# A nanobody against a stress responsive alpha/beta barrel protein

The target is a stress responsive alpha/beta barrel protein from Actinomycetes.

Target sequence: MAVRHVFVWRVASGSSQEKIVGILNELPGKLPVIKGWSVGSHQGDTGENGAPWDGALITDFDSWTDLDRYSNDPFHLEVVEKLLPMFADRAVVDFEIGDL

Starting nanobody, numbered sequentially along the chain: QVQLVESGGGSVQAGGSLRLSCAASGSIPRLANMGWYRQAPGKQRELVAAIFSDGYTKYADFVKGRFTISRDNAKNTVYLQMNSLKPEDTAVYYCKAQEKVGDPFRPGEAYWGQGTQVTVSS

In silico complex, binder last:
Amino acid sequence: MAVRHVFVWRVASGSSQEKIVGILNELPGKLPVIKGWSVGSHQGDTGENGAPWDGALITDFDSWTDLDRYSNDPFHLEVVEKLLPMFADRAVVDFEIGDL
Amino acid sequence: QVQLVESGGGSVQAGGSLRLSCAASGSIPRLANMGWYRQAPGKQRELVAAIFSDGYTKYADFVKGRFTISRDNAKNTVYLQMNSLKPEDTAVYYCKAQEKVGDPFRPGEAYWGQGTQVTVSS
Repeated sequence: MAVRHVFVWRVASGSSQEKIVGILNELPGKLPVIKGWSVGSHQGDTGENGAPWDGALITDFDSWTDLDRYSNDPFHLEVVEKLLPMFADRAVVDFEIGDL
Repeated sequence: QVQLVESGGGSVQAGGSLRLSCAASGSIPRLANMGWYRQAPGKQRELVAAIFSDGYTKYADFVKGRFTISRDNAKNTVYLQMNSLKPEDTAVYYCKAQEKVGDPFRPGEAYWGQGTQVTVSS
């Protein structure tokens, strides 16, 4: 069962969104478990659904097991250690693709 | 908390073999993986190999084919069989245990051993 991991963040004061996105983009080349990858900065208008998040990452995996291997991969953890102080806030949604 | 003790290091001639062991003891949390890192003088610590709780293994490009990581769950011990050793493999080898806590952007604690010296002579 394929899984979609949706991650959104707000940028911490004094940090750079360009650096965050650049560091995130190091992941797909090193982690073949990643089967889908989409990352971007917010570009829309401020809407009525509260303050927008600054960026989003969508990663797709073939299974929950592969998501778990991604989360705990030594290289992924190195990237997370660099990124965590650059986030002011984060949110996650994980779900199976194709199930309704 | 969790204690990691490495053993099996030493001196060997180029082309030789060594087997490193890392025993975990104390209050062992749920682990995502255990693995080996090495640090040569003047260099940064680098991944050598990791073994995940489900048996999945990962190797650094430079050691693929020469080293094998394995685990004995009954003894809470991880091994690194090092074959065809080269002088470039000379380093302090550290055991690492990674706690499993959550999702991709909330990693658990990492625990490190004290290191064991491996020296490979020409």

All structures and effects below are computed predictions, and none has been confirmed by experiment.

## CDR3 and CDR1

Trial 1 is p.Val101Thr, at a CDR3 valine with no lasting target contact. Predicted affinity increases, and this design becomes the baseline. Thr101 rests against target Ser71, and its backbone hydrogen-bonds to target Asn72. The backbone of binder Phe105 gains a bond to target Arg90, while that of binder Pro104 loses one to target His76. A hydroxyl probably suits these polar surroundings better than a methyl.

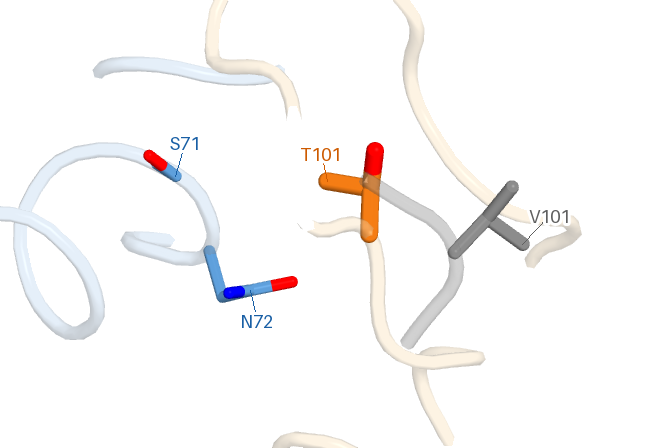
The p.Val101Thr mutation beside target Ser71 and Asn72, with the old side chain gray, the new one orange and target residues blue. Only one of the repeated predictions is pictured each time, with dashes for its possible hydrogen bonds; only those that persist from model to model count as bonds in the text.

Trial 2 is p.Pro29Phe + p.Phe105Trp. Pro29 in CDR1 makes no consistent contact, while Phe105 sits among target Phe7, Leu24, Leu57 and Val80. The pair is predicted to bind more tightly and joins the baseline. Phe29 also stays clear of the target. Trp105 trades Leu57 for target Leu83 and Phe87 and hydrogen-bonds to target His5, though binder contacts with target Asn72 and Asp68 lapse elsewhere. The larger ring plausibly fills this hydrophobic pocket better, but neither mutation is tested alone.

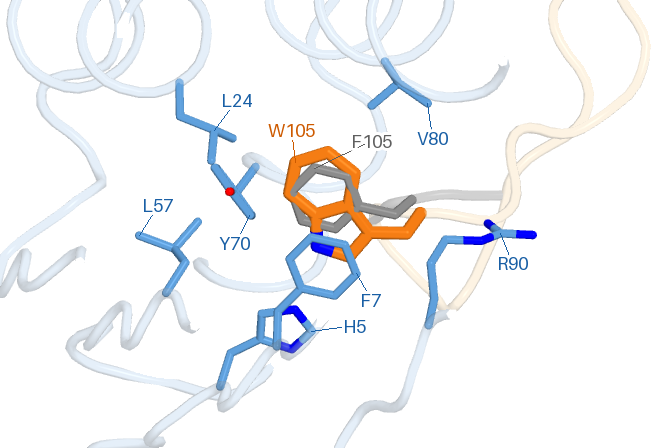
The p.Phe105Trp mutation amid target His5, Phe7, Leu24, Leu57, Val80 and Arg90.

## CDR2 and the CDR3 tip

Trial 3, p.Phe52Trp, enlarges a CDR2 ring that lies against target Arg69 and Asn72. Predicted affinity decreases, so Phe52 stays. Trp52 additionally reaches target Asp73 and Pro74, and binder Lys100 regains a salt bridge to target Asp68, but binder Thr101 leaves target Ser71. The extra bulk may shift the loops without improving the fit.

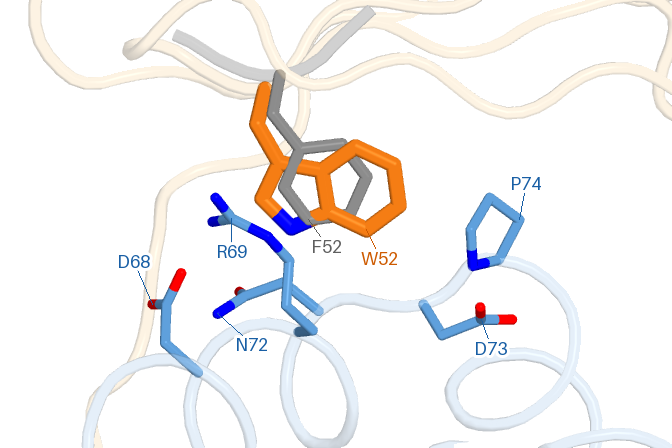
The p.Phe52Trp mutation near target Arg69, Asn72, Asp73 and Pro74.

Trial 4 is p.Pro104Thr + p.Trp105Ile. Pro104 touches target His5, Tyr70 and Ser71, and Trp105 occupies the pocket. The design is predicted to bind far more weakly and is dropped. Thr104 keeps the proline's contacts and adds a hydrogen bond to Ser71, whereas Ile105 reaches only target Phe7 and Arg90. An underfilled pocket is the likely cause, although the mutations are not separated here.

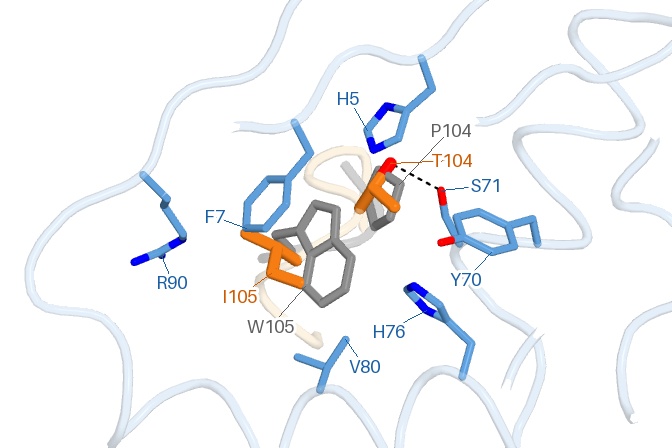
The p.Pro104Thr + p.Trp105Ile pair near target His5, Phe7, Tyr70, Ser71 and Arg90.

Trial 5, p.Lys58Arg, replaces a CDR2 lysine that lies along target Asp73 and forms a salt bridge with it. The mutation is predicted to destabilize the complex, and Lys58 remains. Arg58 keeps the bridge and bonds to the backbone of target Lys30, but loses the close packing with Asp73, and binder Thr101 slips off target Ser71. Charge alone seems insufficient, and the slimmer lysine may fit better.

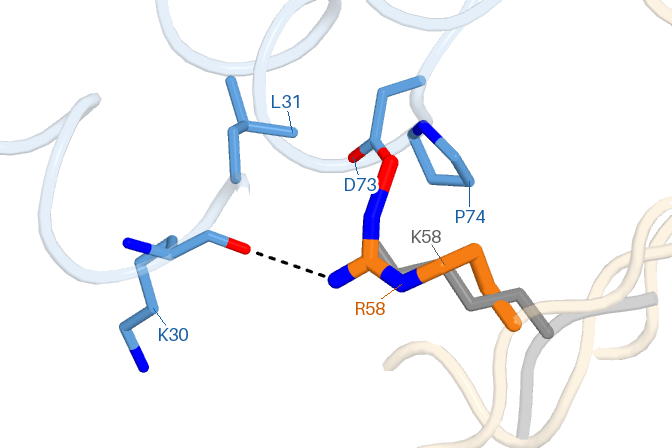
The p.Lys58Arg mutation near target Lys30 and Asp73.

Trial 6 is p.Trp105Val alone, removing the ring that contacts target His5, Phe7, Leu24, Val80, Leu83 and Phe87. Predicted affinity decreases sharply, and the baseline stands. Like isoleucine, Val105 touches only target Phe7 and Arg90, without the hydrogen bonds to His5 and Arg90. Hydrophobic character apparently needs enough size behind it to span this pocket.

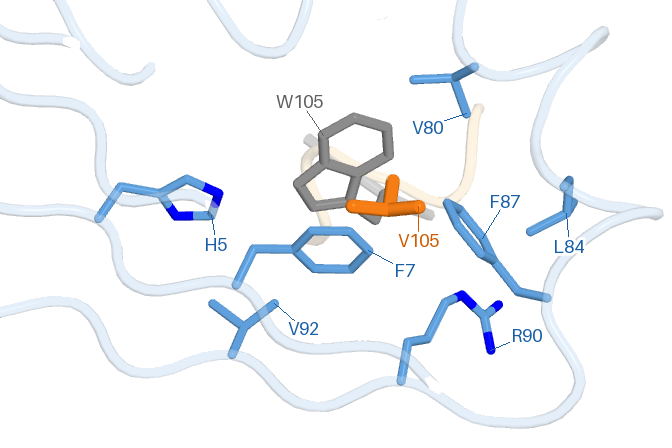
The p.Trp105Val mutation with target His5, Phe7, Val80, Phe87 and Arg90.

Trial 7, p.Thr101Val, restores the starting residue where threonine meets target Ser71 and Asn72. This design is predicted to bind more weakly, so Thr101 is kept. Val101 makes the same contacts, while binder Pro107 loses target Val80 and binder Lys100 pairs with target Asp68. The contacts at 101 therefore do not explain the preference, which may reflect threonine's polarity.

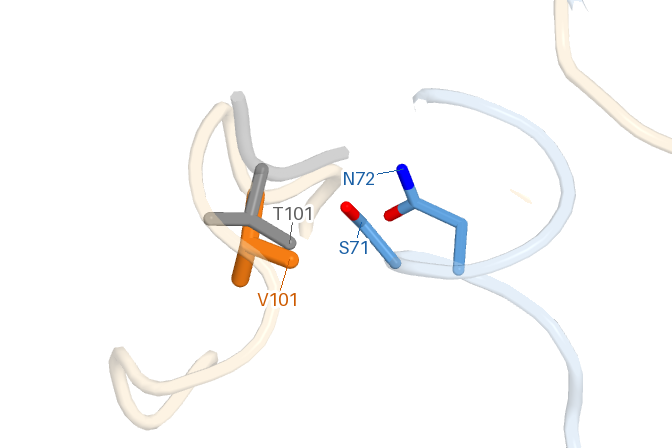
The p.Thr101Val mutation beside target Ser71 and Asn72.

## CDR2 and the CDR3 stem

Trial 8, p.Tyr56Trp, changes a CDR2 ring resting on target Arg69. Predicted affinity is essentially unchanged, and Tyr56 stays. Trp56 makes the same contact, suggesting that either aromatic face serves against the arginine.

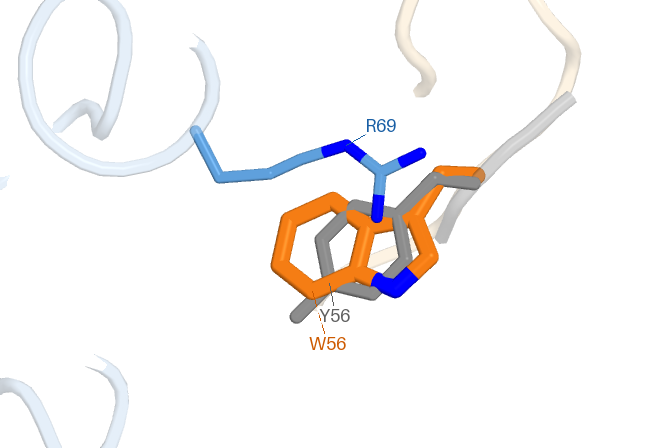
The p.Tyr56Trp mutation against target Arg69.

Trial 9, p.Lys58Asn, puts a short, neutral amide in place of the lysine paired with target Asp73. It is predicted to destabilize the complex greatly and is set aside. Asn58 hydrogen-bonds to Asp73, but the salt bridge and packing disappear, as does the contact between binder Thr101 and target Ser71. A neutral hydrogen bond appears to be a poor substitute for the charge pair.

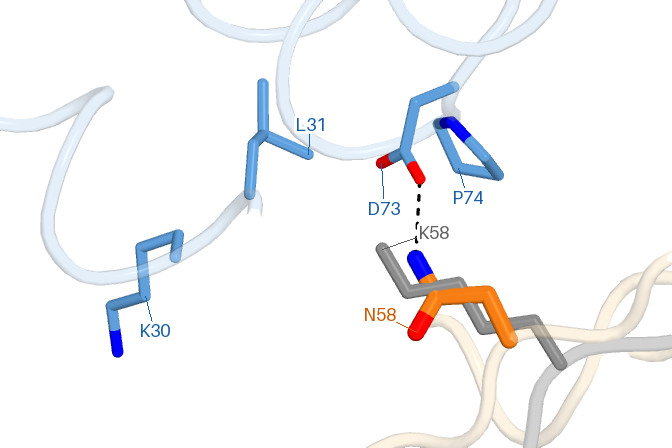
The p.Lys58Asn mutation near target Lys30 and Asp73.

Trial 10 is p.Phe52Gln + p.Thr101His. Phe52 covers target Arg69 and Asn72, and Thr101 meets target Ser71 and Asn72. Predicted affinity decreases, and neither mutation is kept. Gln52 retains both partners and bonds to the Arg69 backbone, while His101 keeps the backbone bond to Asn72 but loses Ser71. Binder Asn33 also gains a bond to Asn72. Losing either the ring or the compact threonine could outweigh these additions.

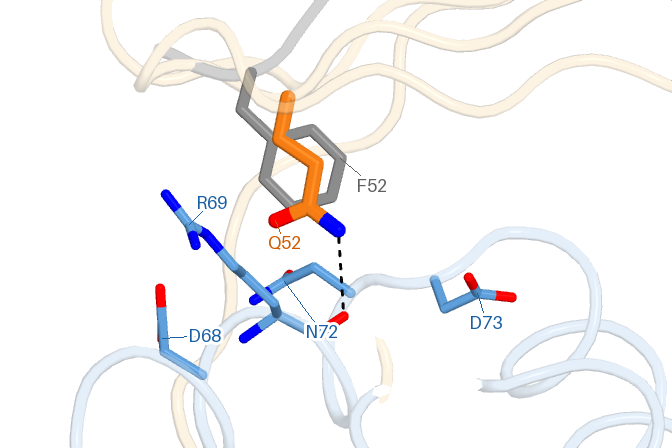
The p.Phe52Gln mutation near target Arg69 and Asn72.

Trial 11 is p.Glu99Gln + p.Lys100Thr in CDR3. Glu99 only grazes target Asn72, and Lys100 is at the margin of target Asp68 and Asn72. The pair is predicted to bind about as tightly as the baseline and is not adopted. Gln99 has no stable partner, Thr100 leans on Asn72, and binder Thr101 loses target Ser71. These peripheral charges seem to matter little, unless their effects cancel.

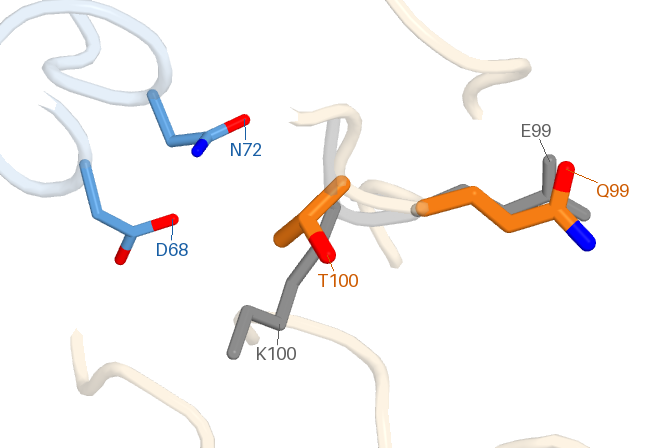
The p.Glu99Gln + p.Lys100Thr pair near target Asp68 and Asn72.

## The CDR3 tip

Trial 12, p.Pro104Ala, trims the residue lying against target His5, Tyr70 and Ser71. The mutation is predicted to stabilize the complex and enters the baseline. Ala104 keeps Tyr70 and Ser71 but no longer reaches His5. No added contact accounts for the gain, though removing the rigid ring may let the loop settle more comfortably around binder Trp105.

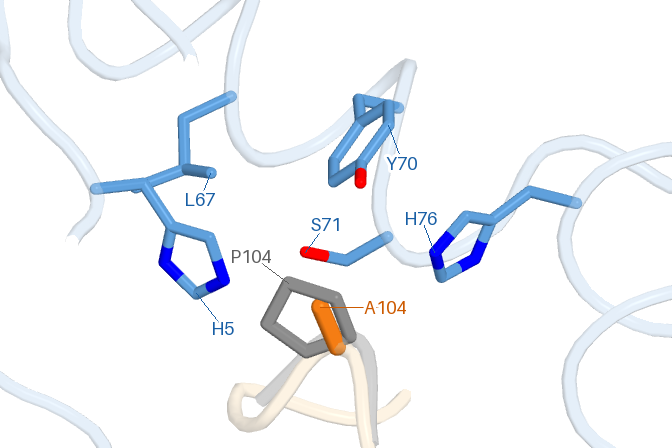
The p.Pro104Ala mutation near target His5, Tyr70 and Ser71.

## CDR2 along target Arg69 to Pro74

Trial 13, p.Asp54Gln, neutralizes the aspartate that forms a salt bridge with target Arg69. The design is predicted to bind more weakly, so Asp54 is retained. Gln54 finds no lasting partner, and the missing charge pair is the likely reason.

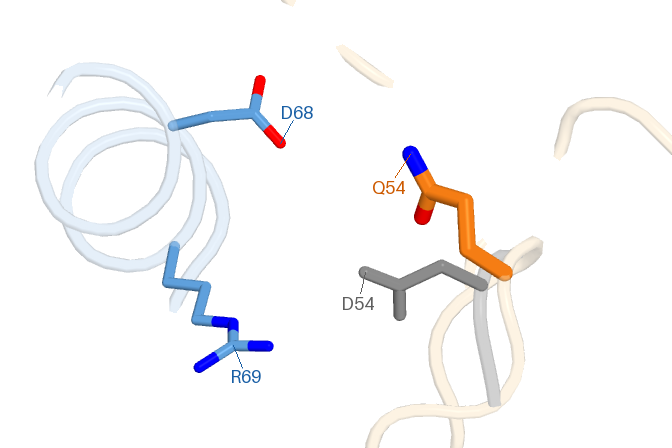
The p.Asp54Gln mutation near target Asp68 and Arg69.

Trial 14 applies p.Phe52Trp to the Ala104 baseline, where Phe52 still touches target Arg69 and Asn72. Predicted affinity holds about level, and the baseline is unchanged. Trp52 contacts Arg69 and target Asp73. Binder Ala32 and Asn33 pick up Asn72, while binder Thr101 loses target Ser71. These exchanges may balance, but tryptophan offers no advantage in either background.

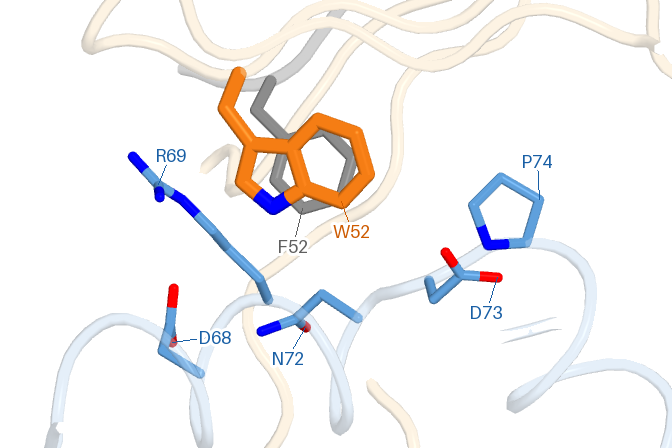
The p.Phe52Trp mutation near target Arg69, Asn72 and Asp73.

Trial 15 applies p.Lys58Asn to the same baseline, again replacing the lysine bridged to target Asp73. Predicted affinity decreases, less steeply than in trial 9, and Lys58 stays. Asn58 once more offers only a hydrogen bond to Asp73, supporting the inference that the salt bridge matters.

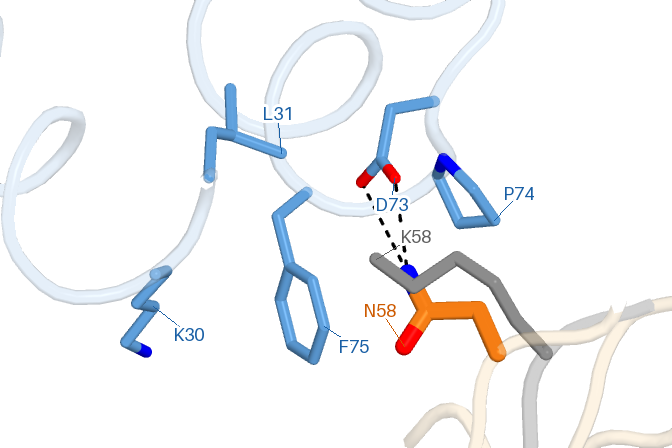
The p.Lys58Asn mutation with target Lys30, Asp73 and Pro74.

Trial 16, p.Phe52Val, shrinks the side chain covering target Arg69 and Asn72. It is predicted to destabilize the complex and is not carried forward. Val52 loses both partners and touches target Pro74, which binder framework residue Leu47 no longer contacts. Binder Ala32 and Asn33 move onto Asn72. Valine is probably too short to replace the ring.

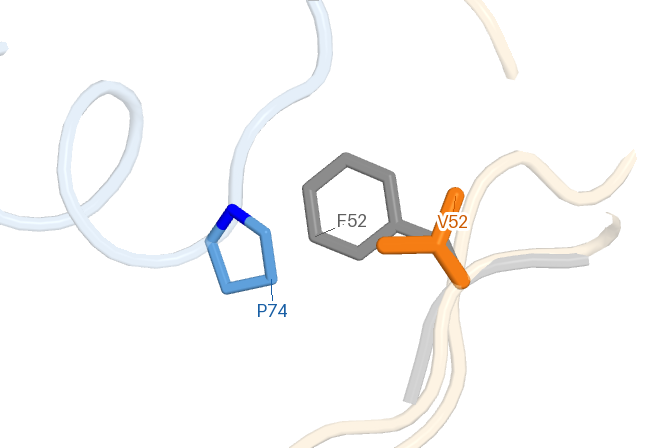
The p.Phe52Val mutation near target Pro74, with the old binder superimposed on the new pose.

## The whole interface

The best design comes from trial 12 and carries p.Pro29Phe + p.Val101Thr + p.Pro104Ala + p.Phe105Trp. It is predicted to bind far more tightly than the starting nanobody, with a confidently modelled interface.

Final sequence: QVQLVESGGGSVQAGGSLRLSCAASGSIFRLANMGWYRQAPGKQRELVAAIFSDGYTKYADFVKGRFTISRDNAKNTVYLQMNSLKPEDTAVYYCKAQEKTGDAWRPGEAYWGQGTQVTVSS

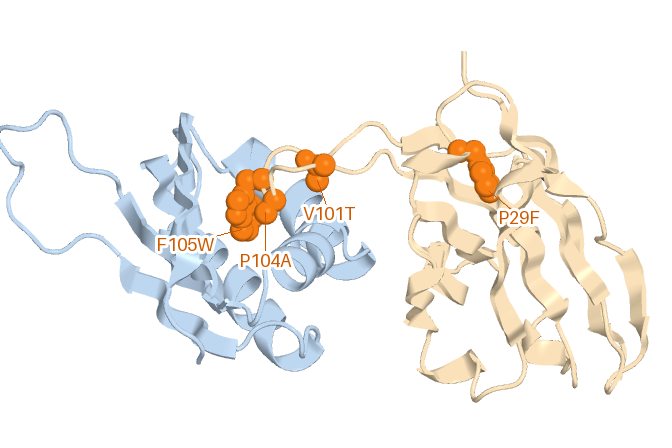
The final complex, with the target pale blue, the binder pale orange and side chains that differ from the start as orange spheres.

The predictions favor a large aromatic residue at binder position 105. Tryptophan there fills the pocket of target Phe7, Leu24, Val80 and Phe87 and hydrogen-bonds to target His5 and, through its backbone, Arg90. Nearby, they favor alanine over proline at 104, against target Tyr70 and Ser71, and a small polar threonine at 101, beside target Ser71 and Asn72.

In CDR2, they favor complementary charges: binder Asp54 for target Arg69, and binder Lys58 for target Asp73. Phenylalanine at 52 and an aromatic ring at 56 cover Arg69. Binder Leu47, Gln98 and Pro107 complete the interface but are untested, as is binder Arg106, which sits near the like charge of target Arg90.

The predictions argue against short aliphatic side chains at 52 or 105, neutral amides at 54 or 58, and arginine at 58. Tryptophan at 52 or 56 brings no predicted gain, and extra contacts alone are an unreliable guide to a better fit.